Student: How does a nanobody grip a largely helical surface where greasy side chains lie among charged ones? The target is a DUF86 domain-containing protein from Anaerolineae.

Target sequence: MKSNSDYLRDLAAEVDHLKVFTREGKAAFLKDERTQYAVMMAYMRIGEIAKRLPDEWLNAHPEVEWRAIKGFRDVLIHRYDAILPERVWEAIEKLDILKKAVSALLAVHKDDSHSE

Starting nanobody: QVQLQESGGGLVQAGGSLRLSCAASGSISSLNFMGWYRQAPGKEREFVAGILTDGTASYADSVKGRFTISRDNAKNTVYLQMNSLKPEDTAVYYCAVRVLRPSRSSIFFSPYTEYWGQGTQVTVSS

Here is the predicted structure of the unmutated complex.
């Protein structure tokens, strides 16, 4: 059974995927629909993982719009045409906000896996 | 600009209690997170406890059940009640506030500015 810390590590792994997928920069991202799909899938997975984490943990990091990320799956399914790649790229530019929040949560809760 | 002033540190025997206060002055948006961090000599600074404007609190595992964070929004002040103190709680305690500036252009993340106090010493003798 996955612990909350295991879910955090999964989230950190998706952050790393996002960095790899976008390393060629904004112009390449805007021209490559395949990469755009990969990035949107990664953010959707981040939202689904976040649903598994305790609200107390997430509330310590209001700089992440957790409600928006958790809801991204529904946006992709029902409102895909409303999503502009430029807006997704702006989220990529601010990805370090998420990385810092996840790193802080891992540091605070590393003793929480399987033992208390 | 935001300035933070900690108070309430000191020397106490193991098992004792202290209450830290941190008053924020300056322009603070209603969307913020106030917290306490500590740094013992030779160690990295670590999170202790934090609290949102709506009173939702978070704690490090090492202090759960012994420390209580609270806030008075009218005074822009956060408090840390520290009970059952142990020698390993000895550290400089820093107040910090994360002031969010939500952006219309970002769908997932809010930029923020982080402010830190100067710190207050807490020493727990055995």
């Amino acid at each position: 059974m996955k612990s909350n810390s295991d879910y955090l590590r999964d989230l950190a792994a998706e952050v790393d995927h996002l960095k790899v997928f976008t390393r060629e920069g904004k112009a390449a991202f805007l021209k490559d629909e395949r990469t755009q799909y990969a990035v949107m899938m990664a953010y959707m997975r981040i939202g689904e993982i976040a649903k598994r984490l305790p609200d107390e943990w997430l509330n310590a990091h209001p700089e992440v719009e957790w409600r928006a990320i958790k809801g991204f799956r529904d946006v992709l399914i029902h409102r895909y045409d409303a999503i502009l790649p430029e807006r997704v790229w702006e989220a990529i530019e601010k990805l370090d906000i998420l990385k810092k929040a996840v790193s802080a949560l891992l540091a605070v809760h590393k003793d929480d896996s399987h033992s208390e | 600009q935001v300035q933070l002033q900690e108070s309430g540190g000191g020397l106490v025997q193991a098992g004792g209690s202290l209450r830290l206060s941190c008053a924020a002055s300056g322009s603070i948006s209603s969307l913020n997170f106030m917290g306490w961090y500590r740094q013992a000599p030779g160690k990295e600074r670590e999170f202790v406890a934090g609290i949102l404007t709506d009173g939702t609190a978070s704690y490090a595992d090492s202090v759960k059940g012994r420390f209580t964070i609270s806030r008075d929004n009218a005074k822009n002040t956060v408090y840390l009640q520290m009970n059952s103190l142990k020698p390993e709680d000895t550290a400089v305690y820093y107040c910090a506030v994360r002031v969010l500036r939500p952006s219309r252009s970002s769908i997932f993340f809010s930029p923020y500015t982080e402010y830190w106090g100067q710190g207050t010493q807490v020493t727990v003798s055995s």

Tutor: It has to cover the nonpolar groups while leaving the charges with partners or water. Every structure and binding effect we discuss is a model prediction, not an experimental finding. Numbering runs sequentially along each chain, not by an antibody scheme. Each trial edits the best nanobody so far, which we call the reference, and is compared with it.

Student: The binder's T56, in CDR2, rests against target N59. How would T56->N change the interaction with the target?

Tutor: It is predicted to strengthen it, so N56 enters the reference. Asparagine trades a branched side chain for an amide and only grazes target N59. The contacts don't explain the gain.

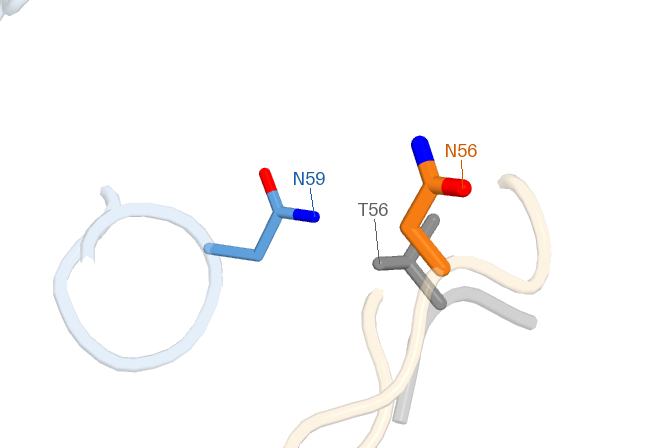
T56->N beside target N59, with the old side chain gray, the new one orange and target residues blue. In every panel, a dashed line is a polar contact in that particular model; the text goes by what most predictions agree on, which may be fewer bonds.

Student: In CDR3, S110 lies against target E63, shares a backbone hydrogen bond with it, and also hydrogen-bonds to target E65. Tell me if S110->R compromises binding.

Tutor: Yes, predicted binding is compromised, and serine stays. Arginine keeps the backbone bond and forms a salt bridge with E65, but binder R104 loses its backbone bond to target R87, and binder I107 leaves target A91. Fitting the long side chain may displace the loop.

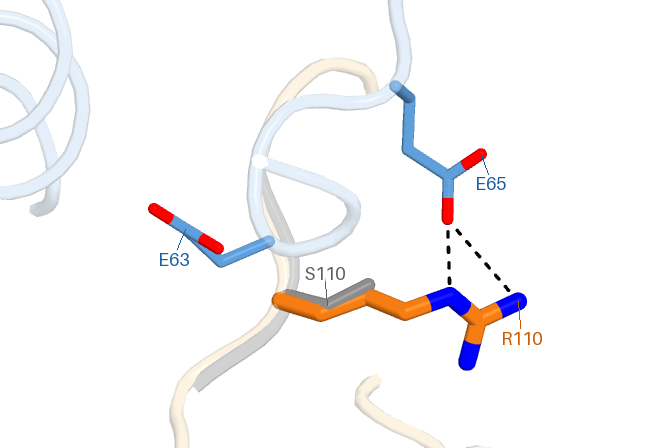
S110->R with target E63 and E65.

Student: I107, also in CDR3, touches target R87 and A91. Predict the consequence of I107->V for target engagement.

Tutor: Probably weaker engagement, so the reference stands. Valine gives up those contacts and merely brushes target E65 and A68, while the bond from binder R104 to target R87 disappears. Being a carbon shorter, valine seems to lack the necessary reach.

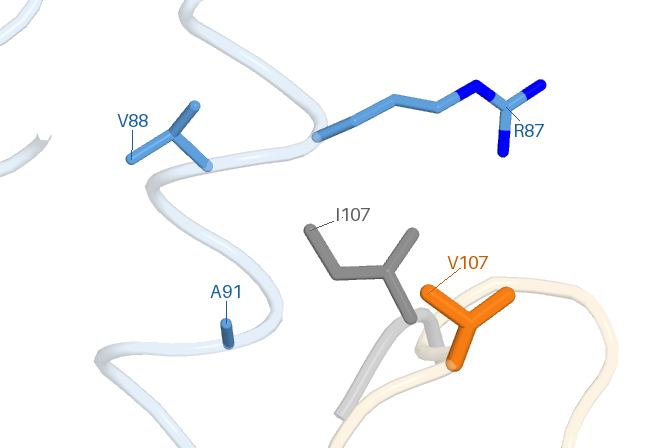
I107->V with target R87, V88 and A91.

Student: F33 in CDR1 covers target A60 and P62. If F33->Y were made, would you call the result a stronger or weaker binder?

Tutor: Much weaker, by prediction, and we keep F33. The model cannot place this variant reliably, so there are no new contacts to read. Perhaps the added hydroxyl finds neither room nor a partner against these nonpolar residues.

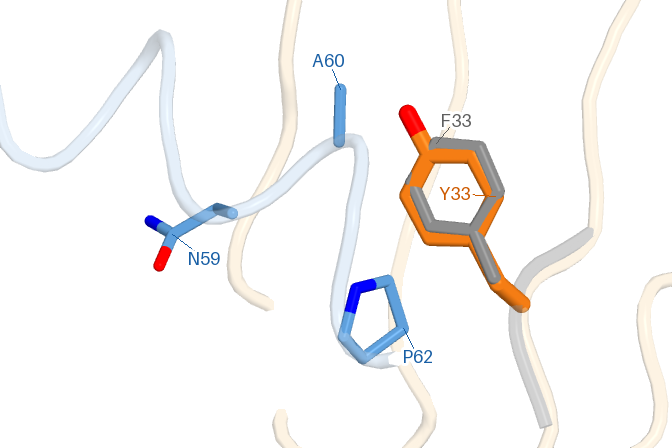
F33->Y laid onto the reference pose, with target N59, A60 and P62.

Student: Back to binder S110, with its bonds to target E63 and E65. How would S110->A change the interaction?

Tutor: It would weaken it greatly in the model, so serine remains. Alanine preserves the contact and backbone bond with E63 but has no hydroxyl to offer E65. Binder S58 also loses contact with target A60. Together with the arginine result, this suggests a need for a small side chain that can hydrogen-bond.

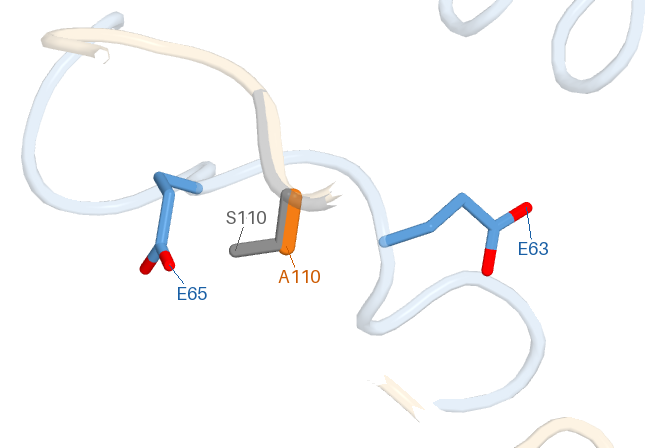
S110->A with target E63 and E65.

Student: Y59 in CDR2 hydrogen-bonds through its backbone to target E56. Tell me if Y59->F compromises binding.

Tutor: It doesn't; it strengthens predicted binding, and F59 joins N56 in the reference. The backbone bond persists, and target N59 gains a contact with binder F33 and a hydrogen bond from the backbone of binder A57. Removing the hydroxyl may help indirectly, by letting this region settle differently.

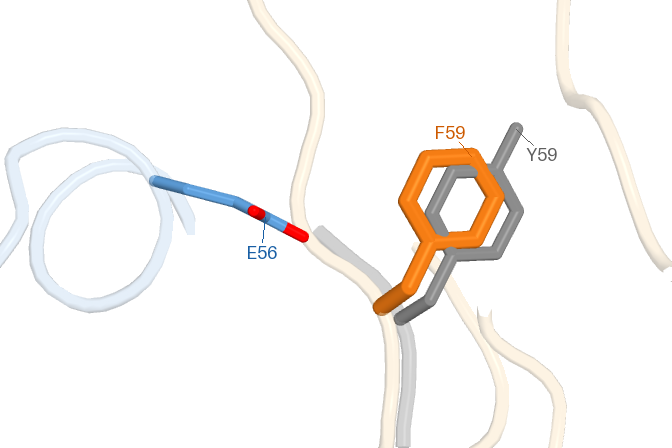
Y59->F with target E56.

Student: Binder F33 now meets target N59, A60 and P62. Predict the consequence of F33->T for engagement.

Tutor: Probably far weaker engagement, and the edit is dropped. No dependable bound arrangement emerges. Threonine is likely too small and polar to replace the ring. Since tyrosine also fares badly, the position seems to favor a ring without a polar group.

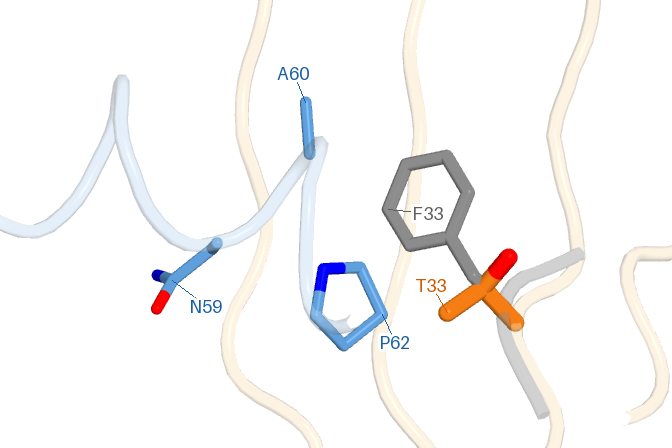
F33->T laid onto the reference pose, with target N59, A60 and P62.

Student: S106 in CDR3 only skims target E90 and K94. Would you call the S106->N variant a stronger or weaker binder?

Tutor: Weaker, as modelled, so S106 stays. Asparagine bonds to the backbone of E90 and leans on K94, while binder F108 and S110 gain contact with target A91 and E63, respectively. However, binder R104 and I107 lose their hold on target R87, and binder P111 leaves K94. The new contacts may cost more elsewhere in the loop than they return.

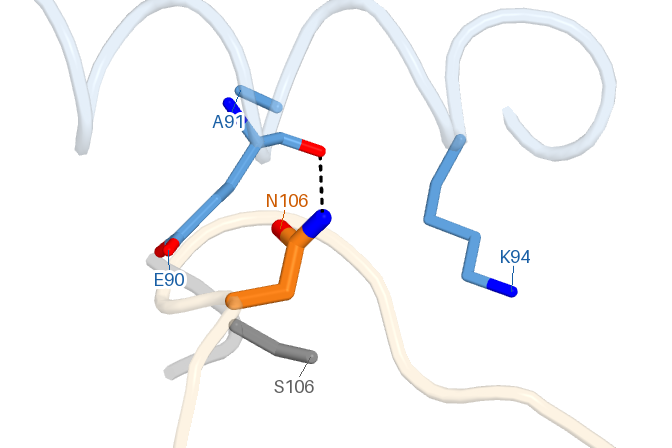
S106->N with target E90, A91 and K94.

Student: Y112 in CDR3 lies against target E63. How would Y112->I change the interaction?

Tutor: It is expected to weaken it sharply, and tyrosine is retained. Isoleucine still touches E63, and binder F108 gains target A91. But binder R98 no longer nestles against E63, and binder F33 loses target N59. The flat ring may support its neighbors in a way that a branched chain cannot.

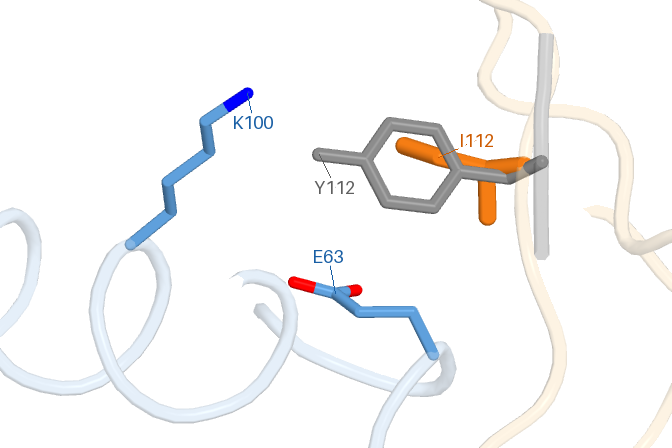
Y112->I with target E63 and K100.

Student: L100 in CDR3 sits against target P62 and E63. Tell me if L100->H compromises binding.

Tutor: Yes, severely in the prediction, so we keep leucine. The variant's position on the target is uncertain. Leucine plausibly suits the proline ring and the carbon stem of the glutamate, which a rigid, polar imidazole would match less well.

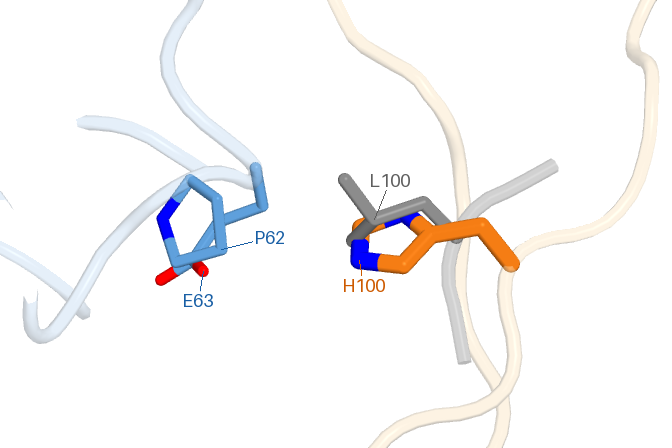
L100->H laid onto the reference pose, with target P62 and E63.

Student: In CDR3, S105 lightly touches target R87 and E90. Binder F108 sits among target Y43, A68, I69 and F72, with a backbone bond to target E65. Predict the consequence of S105->Q together with F108->V.

Tutor: Probably much weaker engagement, and neither edit is kept. The model finds no trustworthy complex. Taking a large ring out of a hydrophobic patch is a plausible cause, but this trial cannot separate the edits.

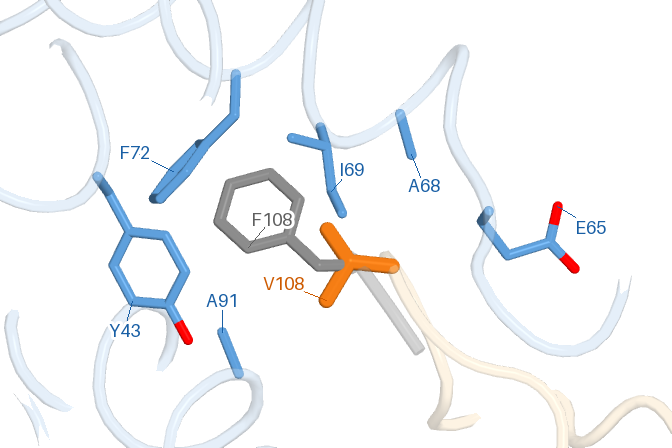
F108->V with target Y43, E65, A68, I69, F72 and A91.

Student: L52 in CDR2 contacts target N59 and P62. If L52->I were made, would the binder be stronger or weaker?

Tutor: Far weaker, according to the model, so L52 remains. No reliable placement is found. These side chains are isomers, which points to shape: branching next to the backbone may spoil the fit against P62.

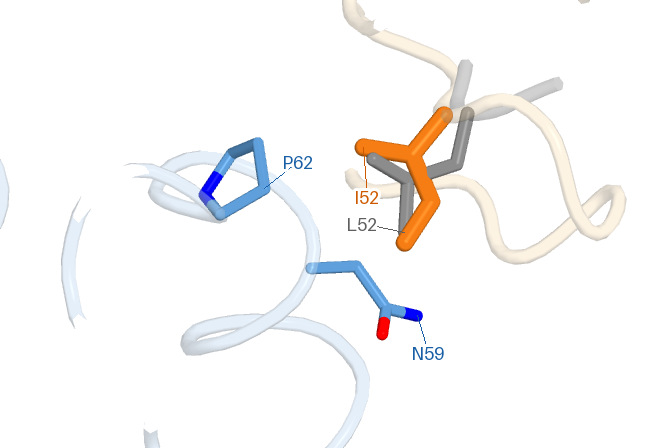
L52->I laid onto the reference pose, with target N59 and P62.

Student: Binder S105 grazes target R87 and E90, while binder I107 rests on target R87 and A91. How would S105->A with I107->T change the interaction?

Tutor: The pair is predicted to weaken it greatly, leaving the reference unchanged. The bound geometry is unresolved. Threonine shortens a hydrophobic contact and makes it polar, which could matter, although this trial alone cannot assign blame.

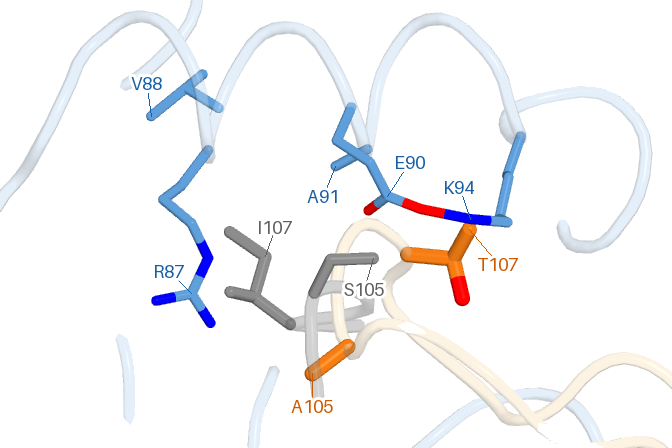
I107->T and S105->A laid onto the reference pose, with target R87, V88, E90, A91 and K94.

Student: Take binder S105 alone, with its light touch on target R87 and E90. Tell me if S105->A compromises binding.

Tutor: Yes, computed binding is compromised, and serine stays. Alanine makes a backbone hydrogen bond to R87, so the contacts don't account for the loss. The setback is smaller than the pair's, suggesting that I107->T adds harm of its own.

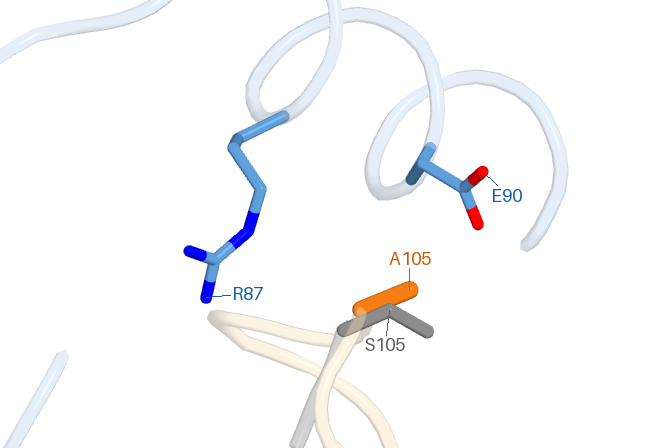
S105->A with target R87 and E90.

Student: Return to binder Y112, against target E63. Predict the consequence of Y112->V for engagement.

Tutor: Probably far weaker engagement, so Y112 stays. The variant has no convincing placement. With isoleucine and valine both faring badly, hydrophobicity alone seems insufficient here. Tyrosine's ring, reach or hydroxyl could be what matters.

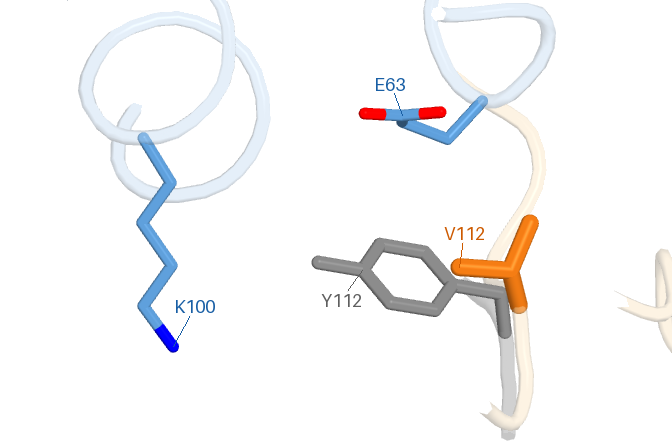
Y112->V with target E63 and K100.

Student: R98 in CDR3 lies along target E63, forms a salt bridge with it, and hydrogen-bonds to the backbone of target A60. Would R98->E give a stronger or weaker binder?

Tutor: Much weaker in the prediction, and arginine is retained. The model settles on no clear complex. Glutamate cannot donate that hydrogen bond and would put a negative charge near E63, probably turning attraction into repulsion.

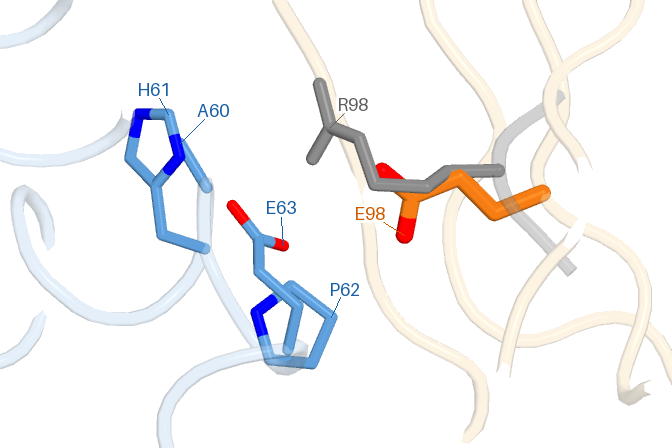
R98->E laid onto the reference pose, with target A60, H61, P62 and E63.

Student: In CDR3, I107 contacts target R87 and A91, and P111 rests against target K94. How would I107->L with P111->D change the interaction?

Tutor: The pair is predicted to strengthen it, and both edits enter the reference. Leucine lies against target R87 and V88, aspartate forms a salt bridge with K94, and binder F108 gains contact with target A91. Leucine preserves the nonpolar bulk that valine and threonine lack, while aspartate complements the lysine's charge. Either or both could explain the gain, since neither is tried alone.

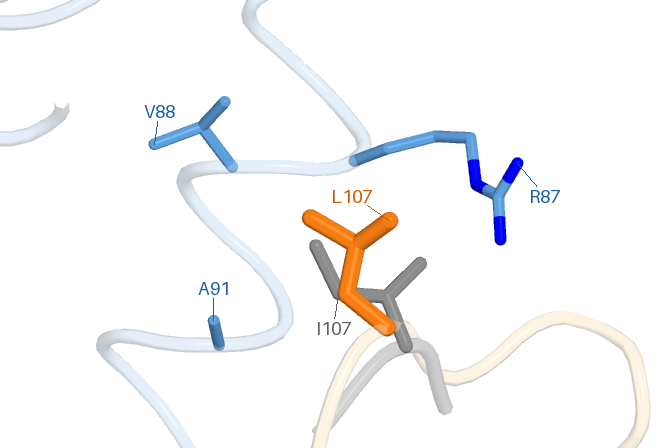
I107->L with target R87, V88 and A91.

Student: Which design comes out best overall?

Tutor: The one carrying T56->N, Y59->F, I107->L and P111->D. Its predicted binding is far better than the starting design's, and its interface is modelled with confidence.

Final nanobody: QVQLQESGGGLVQAGGSLRLSCAASGSISSLNFMGWYRQAPGKEREFVAGILTDGNASFADSVKGRFTISRDNAKNTVYLQMNSLKPEDTAVYYCAVRVLRPSRSSLFFSDYTEYWGQGTQVTVSS

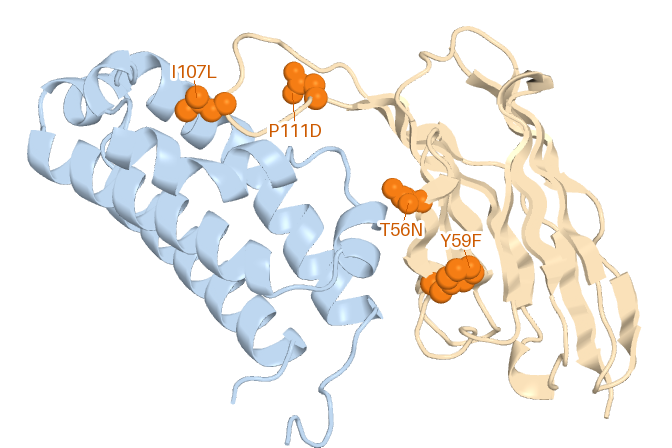
The final complex, with the target pale blue, the binder pale orange and side chains that differ from the start as orange spheres.

Student: What does this target want from a binder?

Tutor: The predictions favor hydrophobic contacts bordered by matched polar groups. Binder F108 and F109 cover the patch around target Y43 and A91, with F108 reaching target I69 and F72, and F109 reaching target V64, I97 and L98. Large rings look suitable there, though F109 is never edited and F108 never alone.

Around target P62, the predictions favor binder F33, L52 and L100, nonpolar side chains whose exact shapes appear to matter. Target E63 and E65 are best served by the binder's positive R98, aromatic Y112 and small, hydrogen-bonding S110. Near target R87 and K94, the favored pairing is a nonpolar leucine at binder 107 with an acidic aspartate at 111, keeping serines at 105 and 106. In CDR2, N56 and F59 are preferred for less clear reasons.

The predictions argue against shrinking the binder's interface rings, adding polarity beside target P62, or placing an acid opposite target E63. They also disfavor gaining a local bond at the expense of neighboring CDR3 contacts.